# Shaping a minibinder against the UPF0122 protein BcerKBAB4_3669

Let us begin with an arginine. It sat on a target helix in the midst of a largely hydrophobic site, offering a long stem to pack against and a charged tip for hydrogen bonds. Our target was the UPF0122 protein BcerKBAB4_3669 from Bacillus mycoides, and our binder had 92 residues.

The target sequence: MLEKTTRMNYLFDFYQSLLTQKQRSYMSLYYLDDLSLGEIAEEFDVSRQAVYDNIKRTEAMLEEYEDKLVLLQKFQERQRLVAKLKQLLSEEEHVNEEMKQVVEAIEKLD

The starting binder: SREIVEKINDLIDEILKAARSFLIRKFIVRVLIVLQRAAEDDDDDDELPPALAEIIKDFLKALKRYKKLAERLRRLLEELFEKEEKEEEEES

Predicted structure:
């Protein structure tokens, strides 16, 4: 289970192009640049409550996109399966470096 | 040794299935972005076919890369297993 901030970073990364420019700006400043609500409000000359409401609405939209499209969950499923493969290969004493390199390449696609 | 080869091949199959599922959903998101922008901007749709063609090309390329790497891993696994069988026969 991902911590909320980490989860929002993934969802923002996957879905940000579906958001409005204002939503992207507030989310980026808040989650990526670590600005406070007050600092964002000051920069855009709006109330702190308006920034908070926008961010909360945006978080709900990102969760709705994930509920419908399931990108993060499918990404995590693939990563878990690759970790299992790496574990199985590490238990074999004859596994060569080329096999390990191919698995690393699979893990890093996308 | 045969058992572990089967386990790894099954896991490769599961990885390909999960990767395809992920790539299909990424493809859907990219198509939605393009369609949303076409609906919100002016009525000029000339950019839509080349944008969709690029998205389709990227999707098919990613699928091909996964299949190619999975095939290479299976071949390396088969080579390892054949080596082990020969060494066991020579020792007995």
């Amino acid at each position: 289970m991902l911590e909320k901030t980490t989860r929002m970073n993934y969802l923002f990364d996957f879905y940000q192009s579906l958001l409005t420019q204002k939503q992207r700006s507030y989310m980026s400043l808040y989650y990526l640049d670590d600005l406070s609500l007050g600092e964002i409000a000051e920069e855009f000359d709006v109330s702190r409550q308006a920034v908070y409401d926008n961010i909360k609405r945006t978080e709900a939209m990102l969760e709705e996109y994930e509920d419908k499209l399931v990108l993060l969950q499918k990404f995590q499923e693939r990563q878990r399966l690759v970790a299992k493969l790496k574990q199985l290969l590490s238990e074999e004493e004859h596994v060569n470096e080329e096999m390990k390199q191919v698995v690393e390449a699979i893990e890093k696609l996308d | 040794s045969r058992e572990i080869v089967e386990k790894i091949n099954d896991l490769i199959d599961e990885i390909l299935k999960a990767a395809r599922s992920f790539l299909i959903r990424k493809f859907i998101v990219r198509v939605l972005i393009v369609l949303q922008r076409a609906a919100e901007d002016d009525d000029d749709d000339d950019e839509l076919p080349p944008a969709l063609a690029e998205i389709i090309k990227d999707f098919l390329k990613a699928l091909k890369r996964y299949k190619k790497l999975a095939e290479r891993l299976r071949r390396l696994l088969e080579e390892l297993f054949e080596k082990e069988e020969k060494e066991e026969e020579e020792e007995s």

That arginine was target R78. The binder's first helix ran past it, from target L85 and L81 toward F75, L71 and Y15, while its second helix followed the target from H94 to L109. Each candidate was built on the best design so far, which we will call the template. The structures and binding effects described here, however plausible, were computed rather than measured.

## A19Y and K26Y

With A19Y and K26Y in place, the target was predicted to be engaged about as well as by the template. On the first helix, A19 had only grazed target R78; tyrosine lay against both R78 and L109, while Y26 kept the lysine's contact with target L71. Binder Y66, however, lost its packing and hydrogen bond with R78, so one tyrosine may simply have displaced another. Neither mutation was kept.

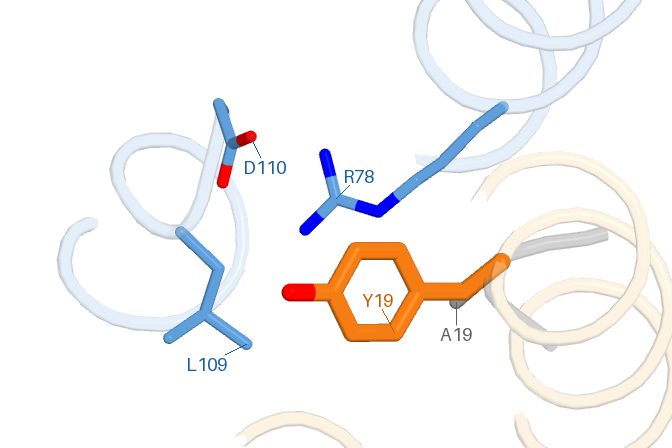
A19Y, with the old side chain in gray, the new one in orange, and target R78, L109 and D110 in blue. Here and below, any dashes link polar atoms that lie close in one sampled model; the description keeps to bonds found in a majority of the models.

## K26R and L69F

It seemed that K26R and L69F, placed in the template, were inconsequential for predicted binding. R26 preserved the positive charge and the contact with target L71. On the second helix, F69 covered target V102, A105, I106 and L109, just as leucine had, suggesting room for a ring but little reward. The template stayed.

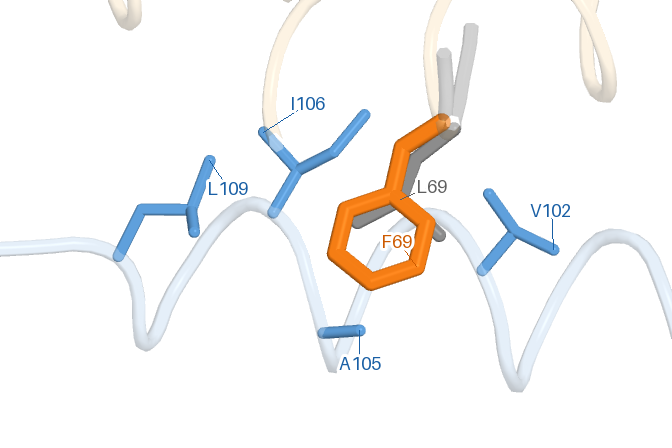
Binder L69F beside target V102, A105, I106 and L109.

## A18S and L23H

The A18S and L23H variant probably bound less strongly, according to the prediction. A18 had nestled against target E77 and R78, whereas the more polar serine met only E77. H23 turned a glancing contact with target D110 into a hydrogen bond, but binder V29 lost target Y15. Perhaps the new bond could not repay the lost packing. Both mutations were dropped.

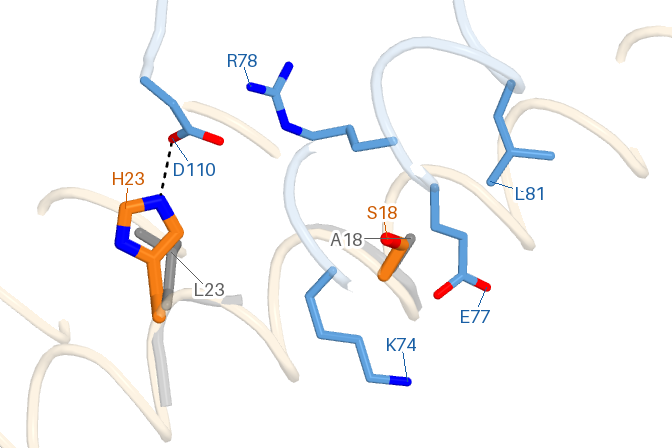
A18S and L23H with target E77, R78 and D110.

## R65K and L76I

With R65K and L76I, the computed affinity stayed about where it was. Both second-helix mutations were conservative: K65 still leaned on target L109, and I76 on target E98 and M99. Binder L80 slipped away from target H94 at no evident cost, and the template was unchanged.

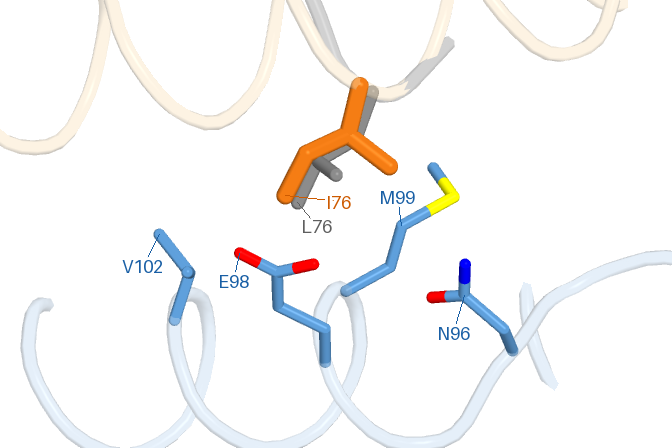
L76I near target N96, E98, M99 and V102.

## A19P and L73I

As for A19P and L73I, this binder was predicted to hold the target far more loosely, and was discarded. A19 had sat near target R78, and L73 against target M99, V102 and V103. The candidate could not be placed reliably, so its contacts were unknown. Proline may have disrupted the first helix, though the branched isoleucine could also have fitted poorly.

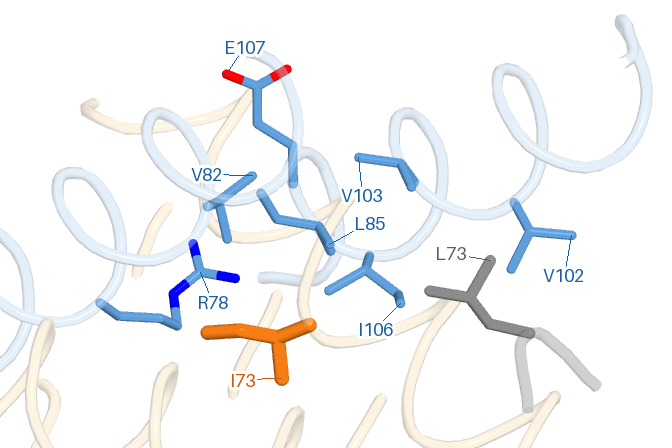
L73I laid onto the earlier design's pose, near target V102, V103 and I106.

## R25D and L69F

For predicted binding, R25D with L69F was very harmful. On the first helix, R25 had hydrogen-bonded to the backbone of target L69 and lain along V70, L71 and K74. The short aspartate reached only K74, although it replaced a like-charge encounter with a salt bridge. Binder F69 kept the leucine's partners and had been tolerated earlier, making aspartate the likelier cause. The pair was rejected.

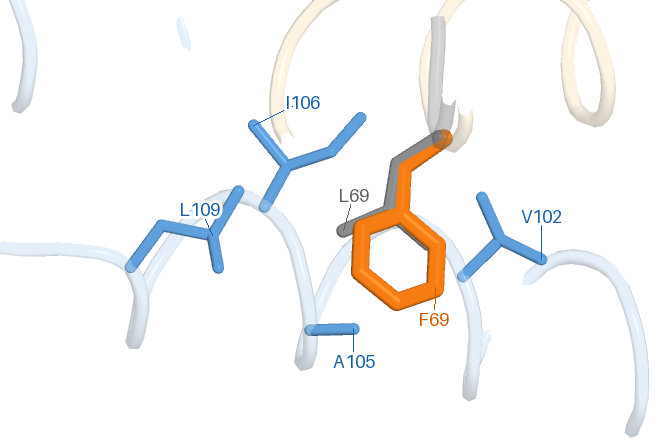
Binder L69F facing target V102, A105, I106 and L109.

## L69R and R72H

With L69R and R72H in place, the modelled target was engaged about as well as before. Binder R69 held target A105 and I106 but gave up V102 and L109. H72 exchanged the salt bridge to target E98 for a hydrogen bond and picked up V102, possibly compensating for its neighbor. Neither mutation was carried forward.

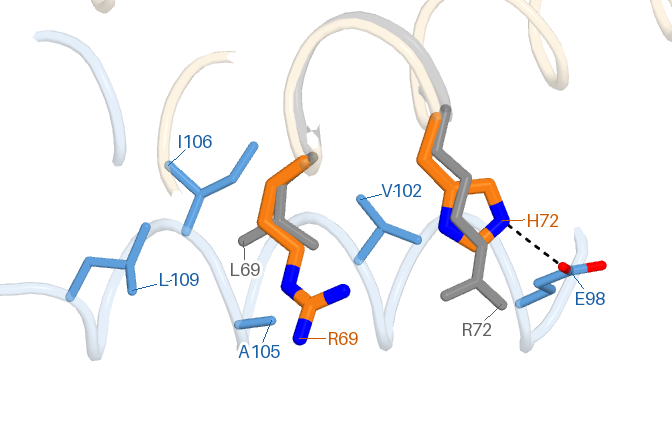
L69R and R72H with target E98, V102, A105, I106 and L109.

## L11E and F22K

It seemed that L11E and F22K were strongly unfavorable to predicted binding. On the first helix, L11 had rested against target L81, K84 and L85, and F22 among target F14, L71, K74 and F75. No trustworthy arrangement emerged for the candidate. Burying charge in these greasy patches was presumably costly, but we cannot divide the blame. The template remained.

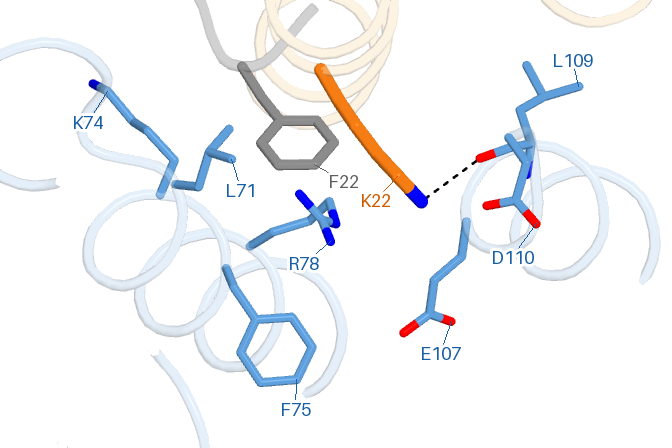
F22K with target L71, K74, F75 and R78.

## L11F and L73K

The L11F and L73K variant was expected to bind far less strongly, and was set aside. Its position on the target was uncertain, leaving us only the old contacts. Lysine brought charge where leucine had met the hydrophobic target M99, V102 and V103, and phenylalanine added bulk beside target L81 and L85. Either could have hurt.

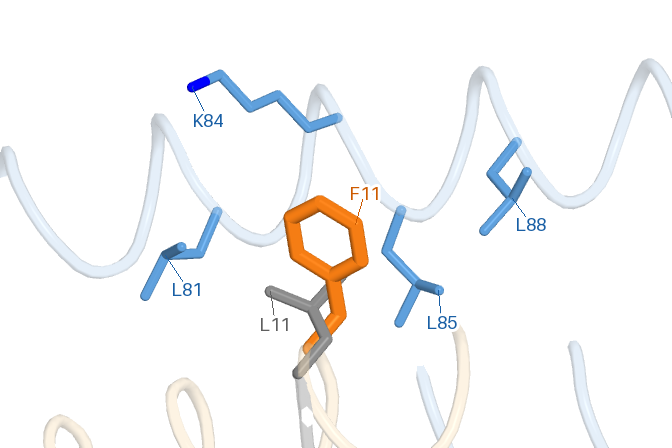
L11F near target L81, K84, L85 and L88.

## V29Y and L69V

With V29Y and L69V, the predicted affinity fell. V29, on the first helix, had touched target Y15; tyrosine added target L18, L69 and L71, plus a hydrogen bond to the F14 backbone. Meanwhile binder V69 retained only target I106. The shorter side chain may have cost more than the tyrosine earned, although the tyrosine could itself have been a strained fit. Neither was kept.

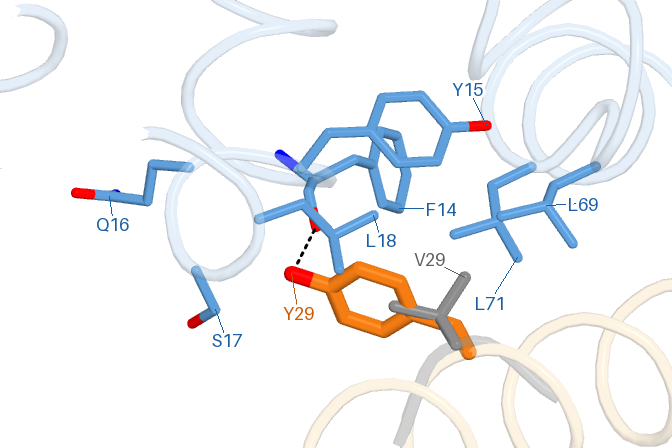
V29Y among target F14, Y15, L18, L69 and L71.

## L11F and R65I

Turning to L11F and R65I, the binder was predicted to grip more loosely. F11 kept target L81 and K84 but traded L85 for L88, while I65 touched target L109 as arginine had. The ring may have been too large for the leucine's seat, though removing the charge at binder position 65 could also have mattered. The template stood.

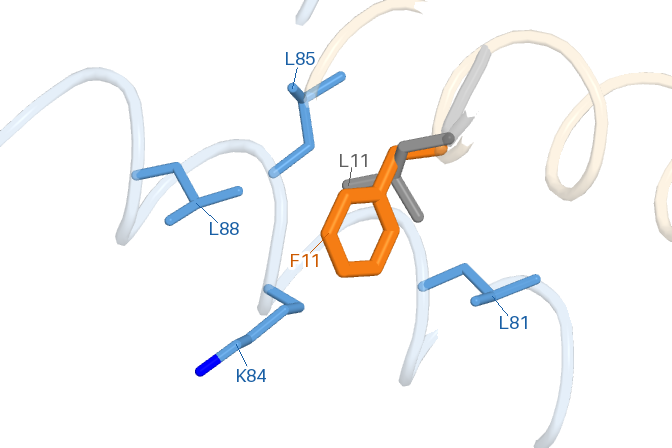
L11F alongside target L81, K84, L85 and L88.

## I15V and F22Y

For computed binding, I15V with F22Y was beneficial, and this candidate became the template. The smaller V15 still met target L81, V82 and L85. Y22 kept target L71, K74 and F75, exchanging F14 for R78. Nearby, binder I8, I12 and A19 gained contacts with target L89, L85 and R78, respectively, although binder L11 lost L81. The first helix may have settled more snugly, but neither mutation can claim that alone.

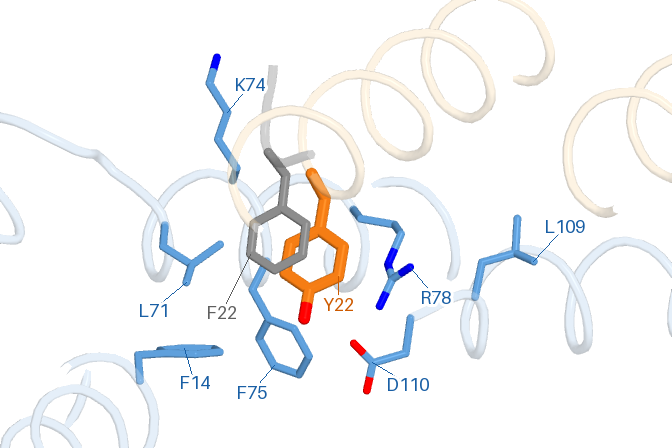
F22Y with target F14, L71, K74, F75 and R78.

## E14D and R72E

With E14D and R72E in place, predicted engagement roughly matched that of the new template. D14, on the first helix, still touched target L81. Reversing the charge at binder position 72 removed the salt bridge with target E98 and left the glutamate against V102, suggesting that the bridge contributed little. The pair was not adopted.

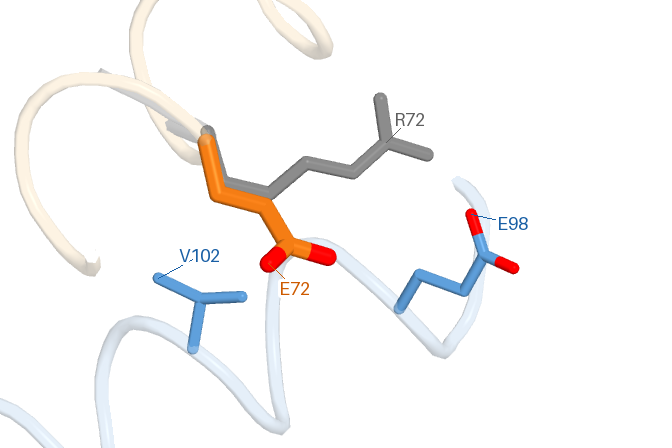
R72E beside target E98 and V102.

## Y22R and I33T

It seemed that Y22R and I33T, placed in the template, were highly unfavorable to modelled binding. Of the tyrosine's packing partners, R22 kept only target F75; it formed a salt bridge with D110 but came close to the positive R78. T33, on the first helix, gained a hydrogen bond to target S17 and lost L18, and the binder shifted on the target. Polar links apparently could not replace the lost packing. Both mutations were dropped.

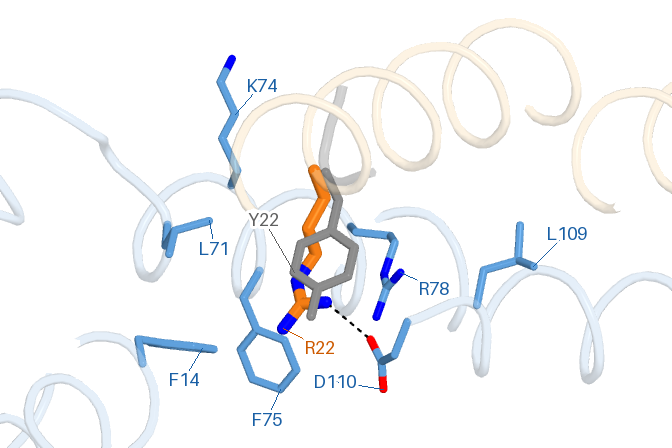
Y22R with target L71, K74, F75, R78 and D110.

## I33W and Y66I

The I33W and Y66I variant probably bound about as strongly, by prediction. W33 kept target S17 but lost L18, and I66 held target L109 as tyrosine had, so a ring seemed dispensable there. Binder Y22 gained a hydrogen bond to target D110, while binder V29 lost target L69 and L71, perhaps an even trade. The template did not change.

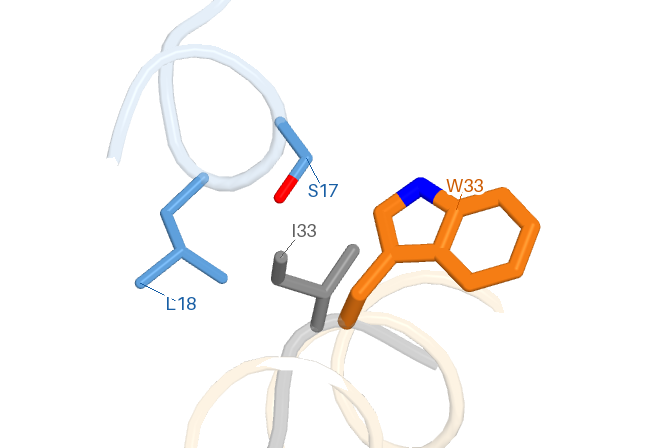
I33W next to target S17 and L18.

## L69V and L73W

With L69V and L73W, the computed affinity fell sharply. Binder V69 lost target V102 and L109, while W73 kept target M99 and V102 but lost V103. Even the first helix was affected: V15 left target L85, and A19 and Y22 left target R78. Shrinking one leucine and enlarging the other may have upset the seating of both helices. The candidate was discarded.

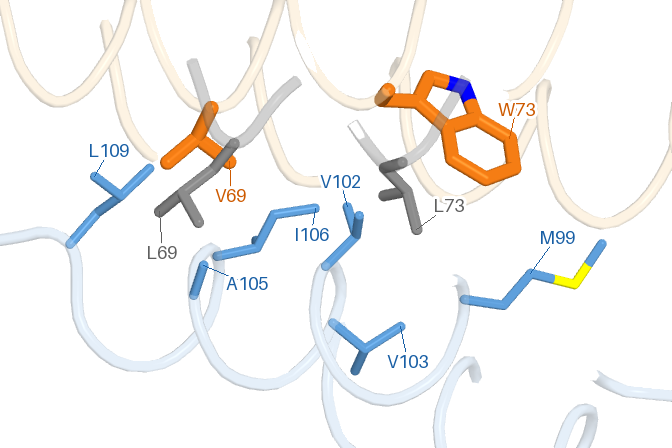
L69V and L73W with target M99, V102, V103, I106 and L109.

## R25H and E84L

As for R25H and E84L, this binder was predicted to hold the target more tightly, and became the template. H25 gave up the hydrogen bond to the backbone of target L69 and rested against K74. On the second helix, E84 had sat near the likewise negative target E92; leucine removed that pairing and lay against H94. Relief of repulsion was a plausible contributor, although the mutations were not tested separately.

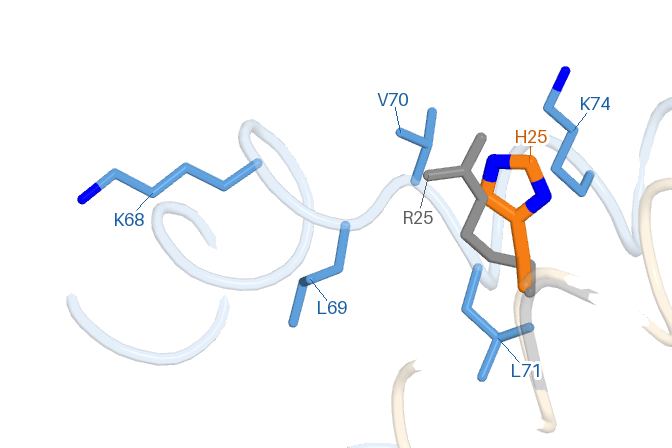
R25H near target L69, V70, L71 and K74.

## L76M and E79R

For predicted binding, L76M with E79R was inconsequential. Methionine, also hydrophobic, took over the leucine's contacts with target E98 and M99. Position 79 on the binder's second helix found no lasting partner on the target with either charge. The template was retained.

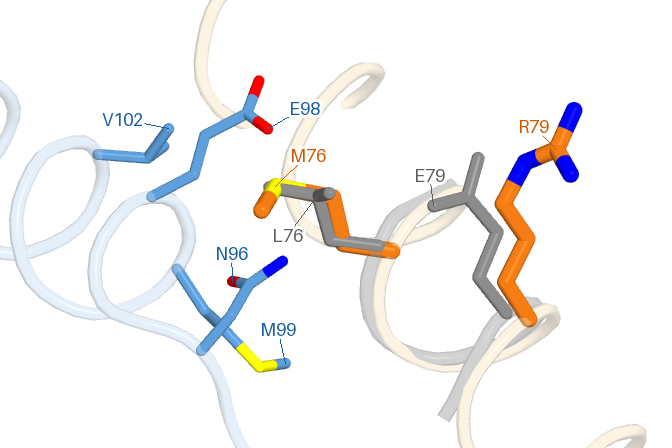
L76M and E79R with target N96, E98, M99 and V102.

## L76M and L80I

With L76M and L80I in place, the target was expected to be engaged about as well as by the template. M76 added target V102 to E98 and M99, and I80 added target M99 to H94 and V95. The start of the binder also gained contacts with target E92, while binder I4 lost L88. The contacts did not explain the lack of benefit, and neither mutation was kept.

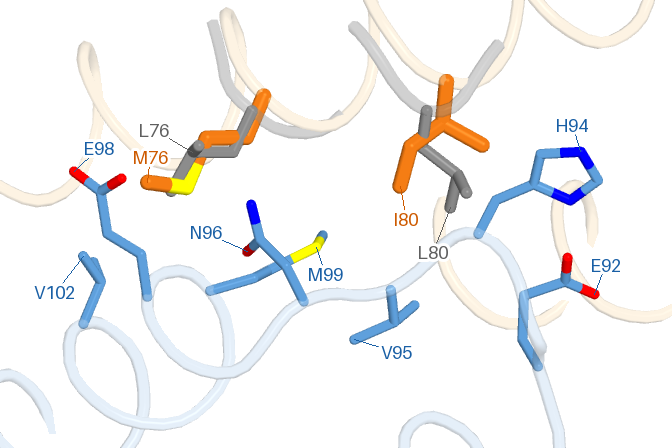
L76M and L80I with target H94, V95, E98, M99 and V102.

## I15V, F22Y, R25H and E84L together

The best design overall carried I15V, F22Y, R25H and E84L. It was predicted to bind better than the starting binder, and its interface was modelled with confidence.

The final sequence: SREIVEKINDLIDEVLKAARSYLIHKFIVRVLIVLQRAAEDDDDDDELPPALAEIIKDFLKALKRYKKLAERLRRLLEELFEKLEKEEEEES

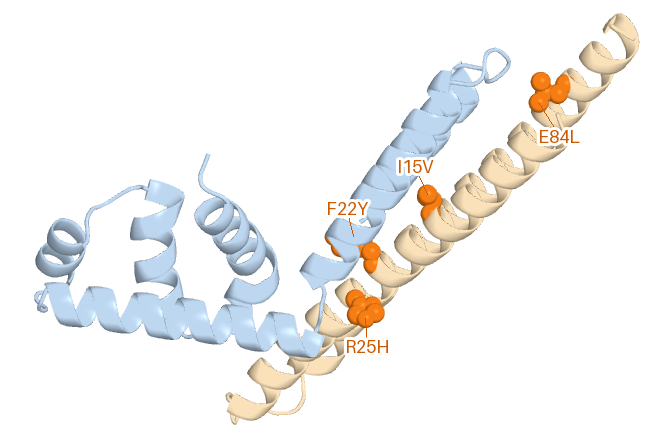
The final complex, with the target pale blue, the binder pale orange, and the I15V, F22Y, R25H and E84L side chains as orange spheres.

So what did this target want? Mutations came in pairs, so our lessons about single positions are inferences. On the binder's first helix, the predictions favored an aromatic ring at 22, against target L71, K74, F75 and R78, with leucine at 11 and a compact hydrophobic residue at 15 over target L85. Alanine suited binder position 18, and histidine at 25 did well in company with leucine at 84.

On the binder's second helix, they favored leucine at 73, against target M99, V102 and V103. Binder position 69 accepted leucine, phenylalanine or arginine, whereas both candidates with valine there fared worse. Binder positions 26, 66, 72, 76, 79 and 80 tolerated the changes tried.

The predictions argued against charge at binder positions 11, 22 and 73, large rings at 11 and 73, proline within the first helix, and aspartate at 25. Above all, they favored preserving well-fitted hydrophobic packing over trading it for a new salt bridge or hydrogen bond.